# Reading a minibinder's interface with an exonuclease domain-containing protein

The starting design is a 72-residue minibinder that lays its second helix across an exonuclease domain-containing protein from Bacillaceae, with its first helix, third helix and tail touching alongside. Every structure and outcome here is computed, and none is measured in an experiment.

Target sequence: MSQSFVVIDLETTGNSPDQGAKMIQIGAVKVEGCTITDRFSTFVDPGCSIPPFITELTGITDKDVEGAPVFREIATDLLAFMEGSSLVAHNVPFDKGFLEAQLETEGLRLPKCCQFDTVELSRVLLPTQESYKLSELSSSLDMDHDRPHRADSDAEITAELFIKLLHKLERLPLVTLQSLEQVAKGLKSDWDVLTRPLIQKKMDESRRRRKRI

Starting design: MSLKKKAASKELDKVTKRFEKKSDSMSEDEYEYYSTILEVQKFLIINFFYYDDDDDDDDEETEKDYIDFFEV

Structure prediction before any mutation:
Amino acid sequence: MSQSFVVIDLETTGNSPDQGAKMIQIGAVKVEGCTITDRFSTFVDPGCSIPPFITELTGITDKDVEGAPVFREIATDLLAFMEGSSLVAHNVPFDKGFLEAQLETEGLRLPKCCQFDTVELSRVLLPTQESYKLSELSSSLDMDHDRPHRADSDAEITAELFIKLLHKLERLPLVTLQSLEQVAKGLKSDWDVLTRPLIQKKMDESRRRRKRI
Amino acid sequence: MSLKKKAASKELDKVTKRFEKKSDSMSEDEYEYYSTILEVQKFLIINFFYYDDDDDDDDEETEKDYIDFFEV
Repeated sequence: MSQSFVVIDLETTGNSPDQGAKMIQIGAVKVEGCTITDRFSTFVDPGCSIPPFITELTGITDKDVEGAPVFREIATDLLAFMEGSSLVAHNVPFDKGFLEAQLETEGLRLPKCCQFDTVELSRVLLPTQESYKLSELSSSLDMDHDRPHRADSDAEITAELFIKLLHKLERLPLVTLQSLEQVAKGLKSDWDVLTRPLIQKKMDESRRRRKRI
Repeated sequence: MSLKKKAASKELDKVTKRFEKKSDSMSEDEYEYYSTILEVQKFLIINFFYYDDDDDDDDEETEKDYIDFFEV
């Protein structure tokens, strides 16, 4: 059975929901196995002015969110898009924290799900990178898009990065995958969810070779 | 020293030096997390290259596979 992932990127009015920052754009990309299969994108009316430095960084203005839905109006559609999938993000605590905070204000909650942080995955599988910022990783991997710092574009880039990381993981030898599963228990991502199917696949391939004389 | 072991030693040195360069500026939680990352990186590098020593194949092909795997 193929695994299902939803890659999330958020643009916000600030760094922390605890200090009153709100989402202004949601980008989400569904990955099934190693293939992008669906997309969800929306501006969100934060109910407040967008700070000028956020507009400078993202290009998102008060006019862009004028007439956009408030989070309440899209929350259940977003949860339906994410249903049955693991969460993927570039720095999961940031995106997950905003999702949890704003869902809670609506009397909703993010269901328990496995999570994968592409910063963490990249640090492990691409250890020689100079930087793990998304824009610098995408440049280094020849994945540059025309509109950085937009949630739909960054979610797509993060999905492409995630797929490349999955392919690198698949190339590891069986014994290495078995050991990685053990040593990665101290990390934040659910590494065993990725390694276990690969270990089984390689064990099955090894048995078929022995049965062929 | 074989090319496989030389390549692995080079990568171990890089990840260790990068951690050490920033370790003095880390909080206690950051230090614990990034030292765990370093341990996983070292383990992966060692296991990827040292477990294949039983098959003493062409060192040039092994070095190319290492470079292709870890470089972008």

Along the binder's central helix, T36, I37, V40, F43 and L44 cover a largely nonpolar surface that includes target V124, L172, V183 and L187. Binder Y33 and R18 make polar contacts at the margins. Each mutant is compared with the parent sequence, meaning the best design so far, and all changes are in the binder.

## The polar margins and central helix

Problem: R18 forms a salt bridge with target E130 and a hydrogen bond to the Q129 backbone, Y51 has no stable partner, and V72 rests on target S140 and L141. What follows from R18->F, Y51->F and V72->H?

Solution: Predicted affinity is lower. None of the new side chains settles on the target. Losing the charge pair or the tail's packing could be responsible, but their effects cannot be separated.

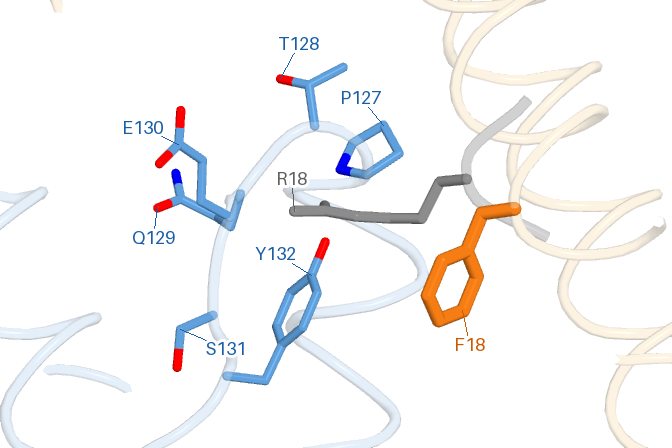
R18->F is shown near target Q129 and E130, with the old side chain gray, the new one orange and target residues blue. Only one of the repeated predictions is pictured each time, with dashes for its possible hydrogen bonds; some don't hold up in repeat predictions, and the text doesn't count them.

Problem: Y33 hydrogen-bonds to target E120 and lies against both E120 and K188. How does Y33->M fare?

Solution: It comes out far behind in the prediction, and the binder cannot be placed reliably. Methionine has neither ring nor hydroxyl, so either or both may help anchor the helix.

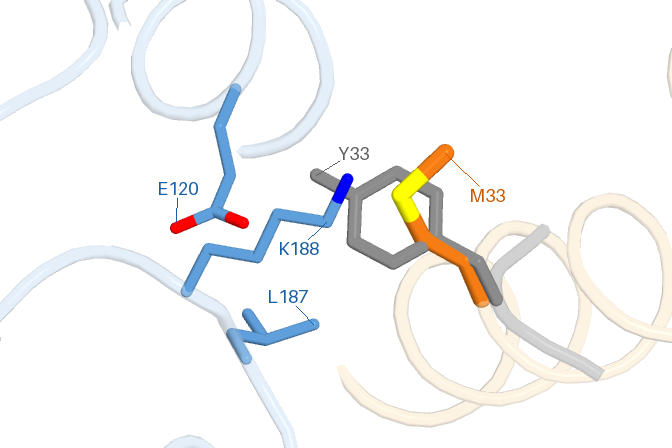
Y33->M is overlaid on the parent's pose beside target E120, L187 and K188.

Problem: L44 touches target V124 and L172. What does L44->N do?

Solution: The change is predicted to weaken binding. N44 hydrogen-bonds to the backbone of target V124, but leucine's packing is gone, and binder T36 leaves target G186. The new bond probably does not repay burying an amide among nonpolar groups.

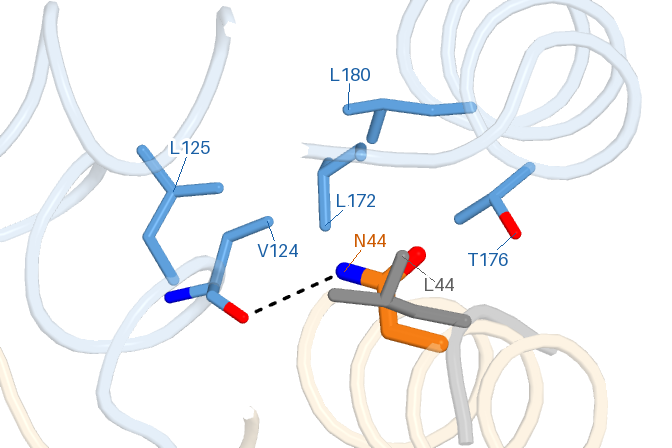
L44->N is shown among target V124, L125 and L172.

Problem: Return to Y33, beside target E120 and K188. What about Y33->W?

Solution: This is computed to be unfavorable. Tryptophan keeps the same neighbors and also hydrogen-bonds to target E120, so the contacts do not explain the loss.

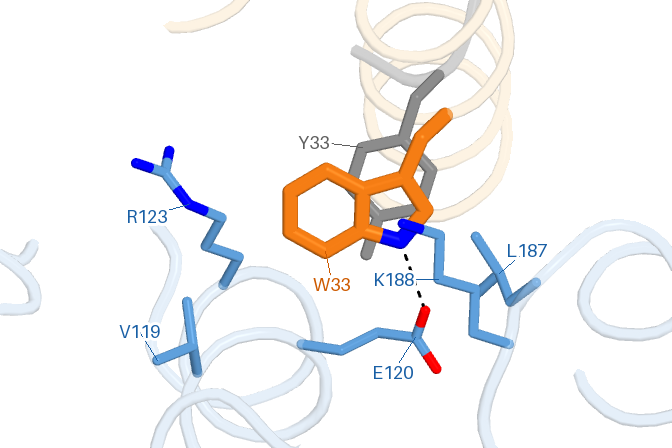
Y33->W is shown near target E120, R123 and K188.

Problem: F43 lies against target S179 and V183. How does F43->I compare?

Solution: Predicted affinity is higher, and this mutant becomes the parent sequence. I43 keeps those partners, while binder Y33, E39 and L44 gain contacts with target L187, V183 and L125, respectively. The smaller side chain may let the helix settle closer.

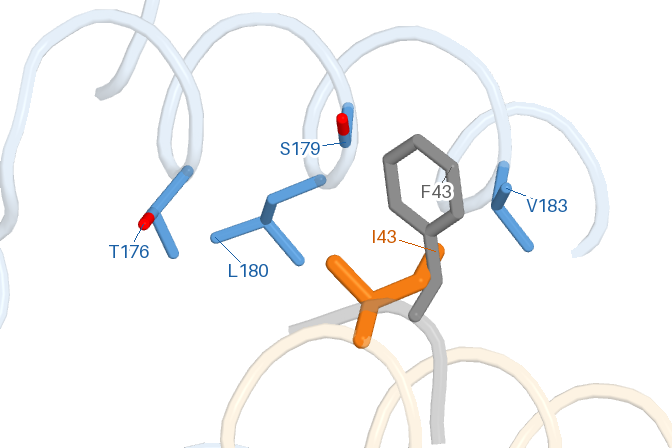
F43->I is shown beside target S179, L180 and V183.

Problem: E11 grazes target T128, Y33 meets target E120, L187 and K188, and V40 sits against target V124, L180 and V183. What happens with E11->S, Y33->H and V40->F?

Solution: The combination is computed to be strongly unfavorable. S11 still only grazes, H33 lacks the bond to target E120, and F40 trades target V183 for S179. Despite new hydrogen bonds from the first helix, binder I37, I43 and L44 lose nonpolar contacts. Crowding by F40 and the missing bond at position 33 are both plausible causes.

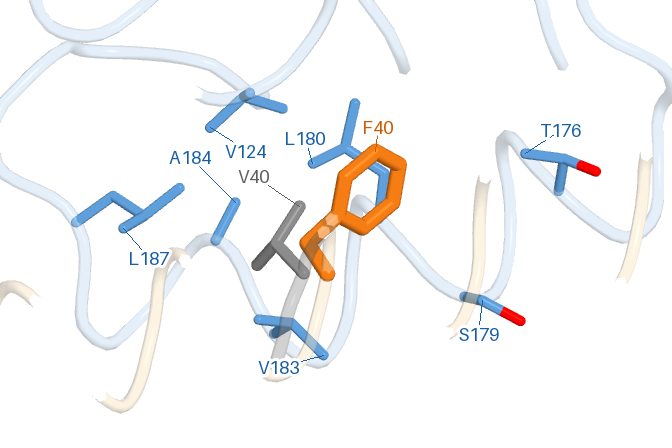
V40->F is shown among target V124, S179, L180 and V183.

## Around and beneath the central helix

Problem: On the third helix, F70 now touches target T128. Does F70->L matter?

Solution: Predicted affinity is about the same, and the parent sequence keeps F70. Leucine finds no lasting contact, suggesting that the ring contributes little in this setting.

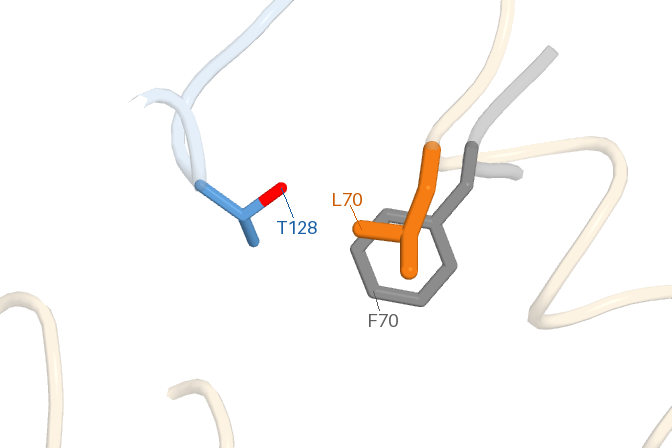
F70->L is shown beside target T128.

Problem: V40 faces target V124, L180 and V183 from the middle of the central helix. What does V40->A bring?

Solution: The mutant comes out ahead in the prediction and is carried forward. A40 touches only target V124, but binder T36, I37 and L44 gain target V183, R123 and L172, respectively. Binder R18 loses a bond to the target P127 backbone, and L44 leaves target T176. A small side chain here probably improves the fit of its neighbors.

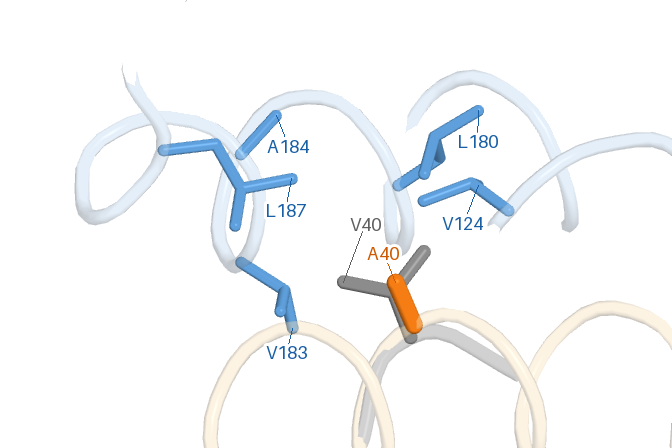
V40->A is shown facing target V124, L180 and V183.

Problem: S9, on the first helix, makes no consistent contact with the target. What is the effect of S9->I?

Solution: The prediction is essentially unchanged, and S9 stays. Isoleucine also finds no partner, presumably because the target is out of reach.

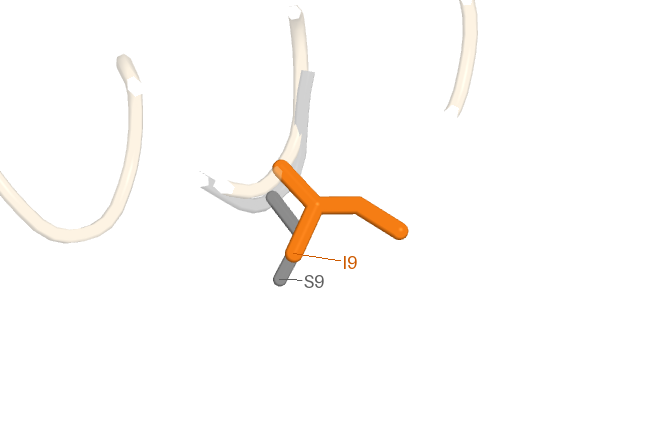
S9->I is shown with no target residue close enough to draw.

## The tail and neighboring helices

Problem: L44 meets target V124, L125 and L172, F69 hydrogen-bonds through its backbone to target K168, and V72 touches target L126. How do L44->Y, F69->Y and V72->I fare together?

Solution: They are predicted to strengthen binding, and all enter the parent sequence. Y44 lies on target L125, P127 and L172, Y69 adds target L172, and I72 reaches target L126, S140, L141 and K164. Binder D68 gains a salt bridge with target R171, and the E71 backbone bonds to target K168, though binder K14 loses its salt bridge with target E130. The binder's C-terminal end seems better seated, but this mutant alone cannot apportion the credit.

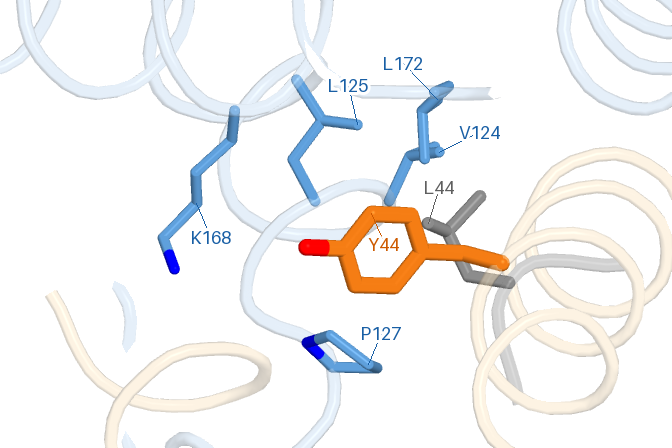
L44->Y is shown near target L125, P127 and L172.

Problem: T36 covers target V183, G186 and L187, Y69 meets target K168 and L172, and I72 occupies the patch around target L141. What follows from T36->S, Y69->F and I72->H?

Solution: This mutant falls behind in the prediction. S36 loses target V183, F69 and H72 make no stable contact, and the bonds from binder D68 and E71 disappear. The tail appears to come loose, perhaps partly because histidine suits that patch less than isoleucine does.

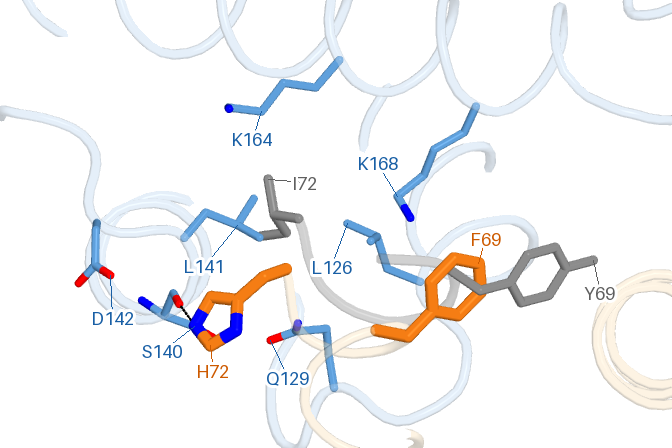
I72->H and Y69->F are shown with target L126, L141, K164 and K168.

Problem: Y69 rests on target L172 and bonds through its backbone to target K168. What does Y69->F do alone?

Solution: Removing the hydroxyl lowers predicted affinity. The backbone bond survives, but contact with target L172 does not. The hydroxyl has no evident hydrogen-bond partner on the target, so it may help by extending or positioning the ring.

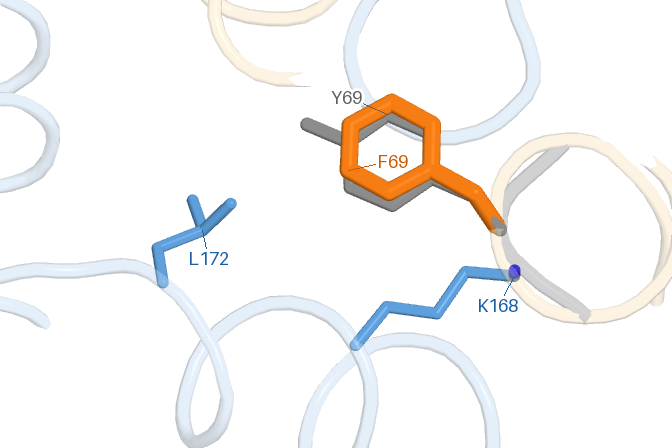
Y69->F is shown beside target K168 and L172.

Problem: Y34 leans on target R123, A40 touches target V124, and the E71 backbone bonds to target K168. What about Y34->Q, A40->V and E71->D?

Solution: The set is computed to be unfavorable. Q34 only brushes target R123, D71 keeps the backbone bond, and binder I72 loses target S140. V40 adds target V183 and L187, yet the earlier comparison with alanine makes its bulk a likely contributor to the loss.

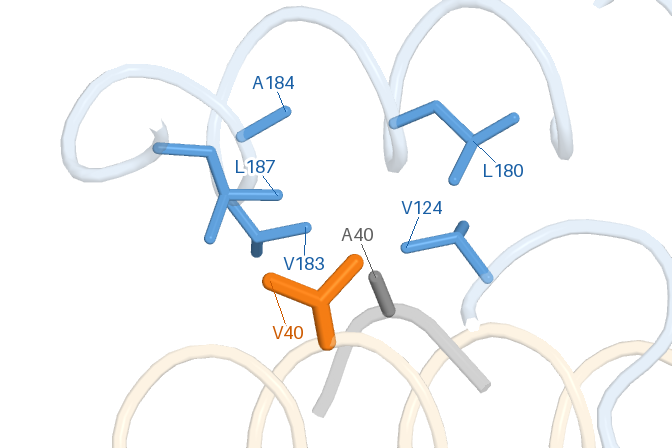
A40->V is shown among target V124, V183 and L187.

## The target's stretch from R123 to E130

Problem: In the current parent sequence, F70 touches target P127 and T128. What does F70->L do here?

Solution: This time it is predicted to weaken binding. L70 has no steady partner, and the binder shifts. Its Y51 gains target P173, but D68, Y69 and E71 lose their bonds to target R171 and K168. The once dispensable ring now seems to brace the tail.

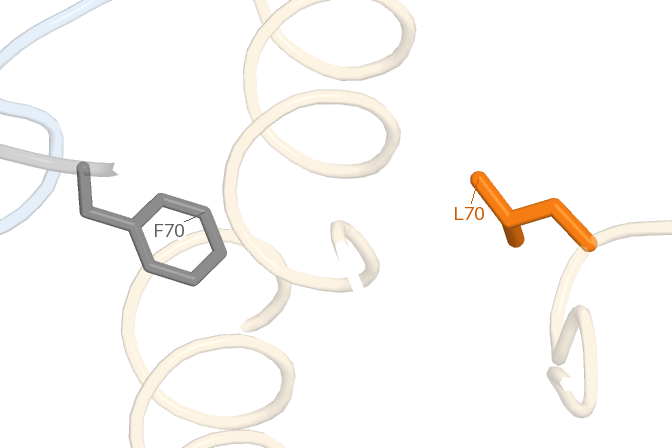
F70->L is shown with the earlier binder overlaid on the new pose and no target residue close enough to draw.

Problem: Y34 lies against target R123. What is the effect of Y34->A?

Solution: The mutant comes out about level in the prediction, and Y34 is retained. Alanine gives up the contact, which therefore seems to be worth little.

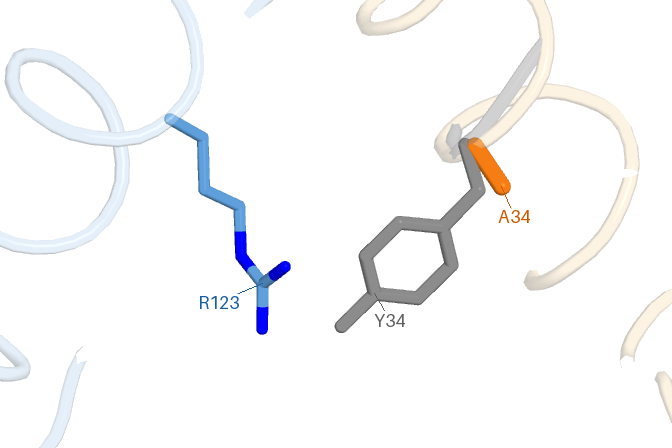
Y34->A is shown beside target R123.

Problem: R18 bonds to target Q129 and E130, Y44 covers target L125, P127 and L172, and I45 touches target P127. How do R18->M, Y44->H and I45->L fare?

Solution: Predicted affinity is far lower. M18 loses arginine's partners and H44 loses target L172, while L45 keeps target P127. Binder K14 picks up target E130, but binder I37, N47 and F70 lose packing. The missing arginine and the smaller, more polar ring may both contribute.

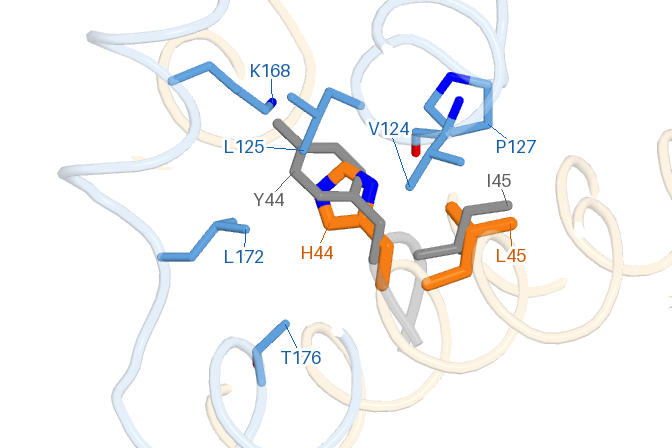
Y44->H and I45->L are shown near target L125, P127 and L172.

## The whole interface

The best design carries V40->A, F43->I, L44->Y, F69->Y and V72->I. It comes out far ahead of the start in the prediction, with a confidently modelled interface.

Final design: MSLKKKAASKELDKVTKRFEKKSDSMSEDEYEYYSTILEAQKIYIINFFYYDDDDDDDDEETEKDYIDYFEI

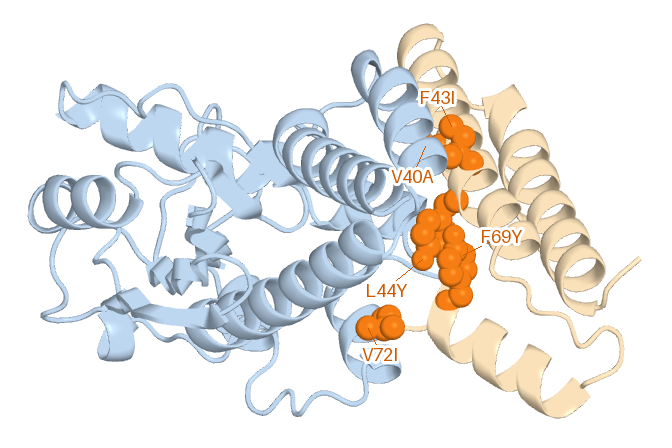
The final complex is shown with the target pale blue, the binder pale orange and side chains that differ from the start as orange spheres.

The predictions favor a central helix with compact nonpolar side chains, A40 and I43, against the surface around target V124 and V183. They favor tyrosine at binder position 33, facing target E120, and at 69, facing target L172, with F70 alongside once the tail is seated. Binder Y44 on the nonpolar surface, I72 near target L141 and R18 opposite target E130 also look useful, though their support comes from combined changes. Binder positions 9 and 34 appear more tolerant.

The predictions argue against replacing Y33, adding bulk at 40, placing a small polar residue at 44 or loosening the tail from target K168 and R171. They favor side chains that let their neighbors fit, even when those side chains touch less of the target themselves.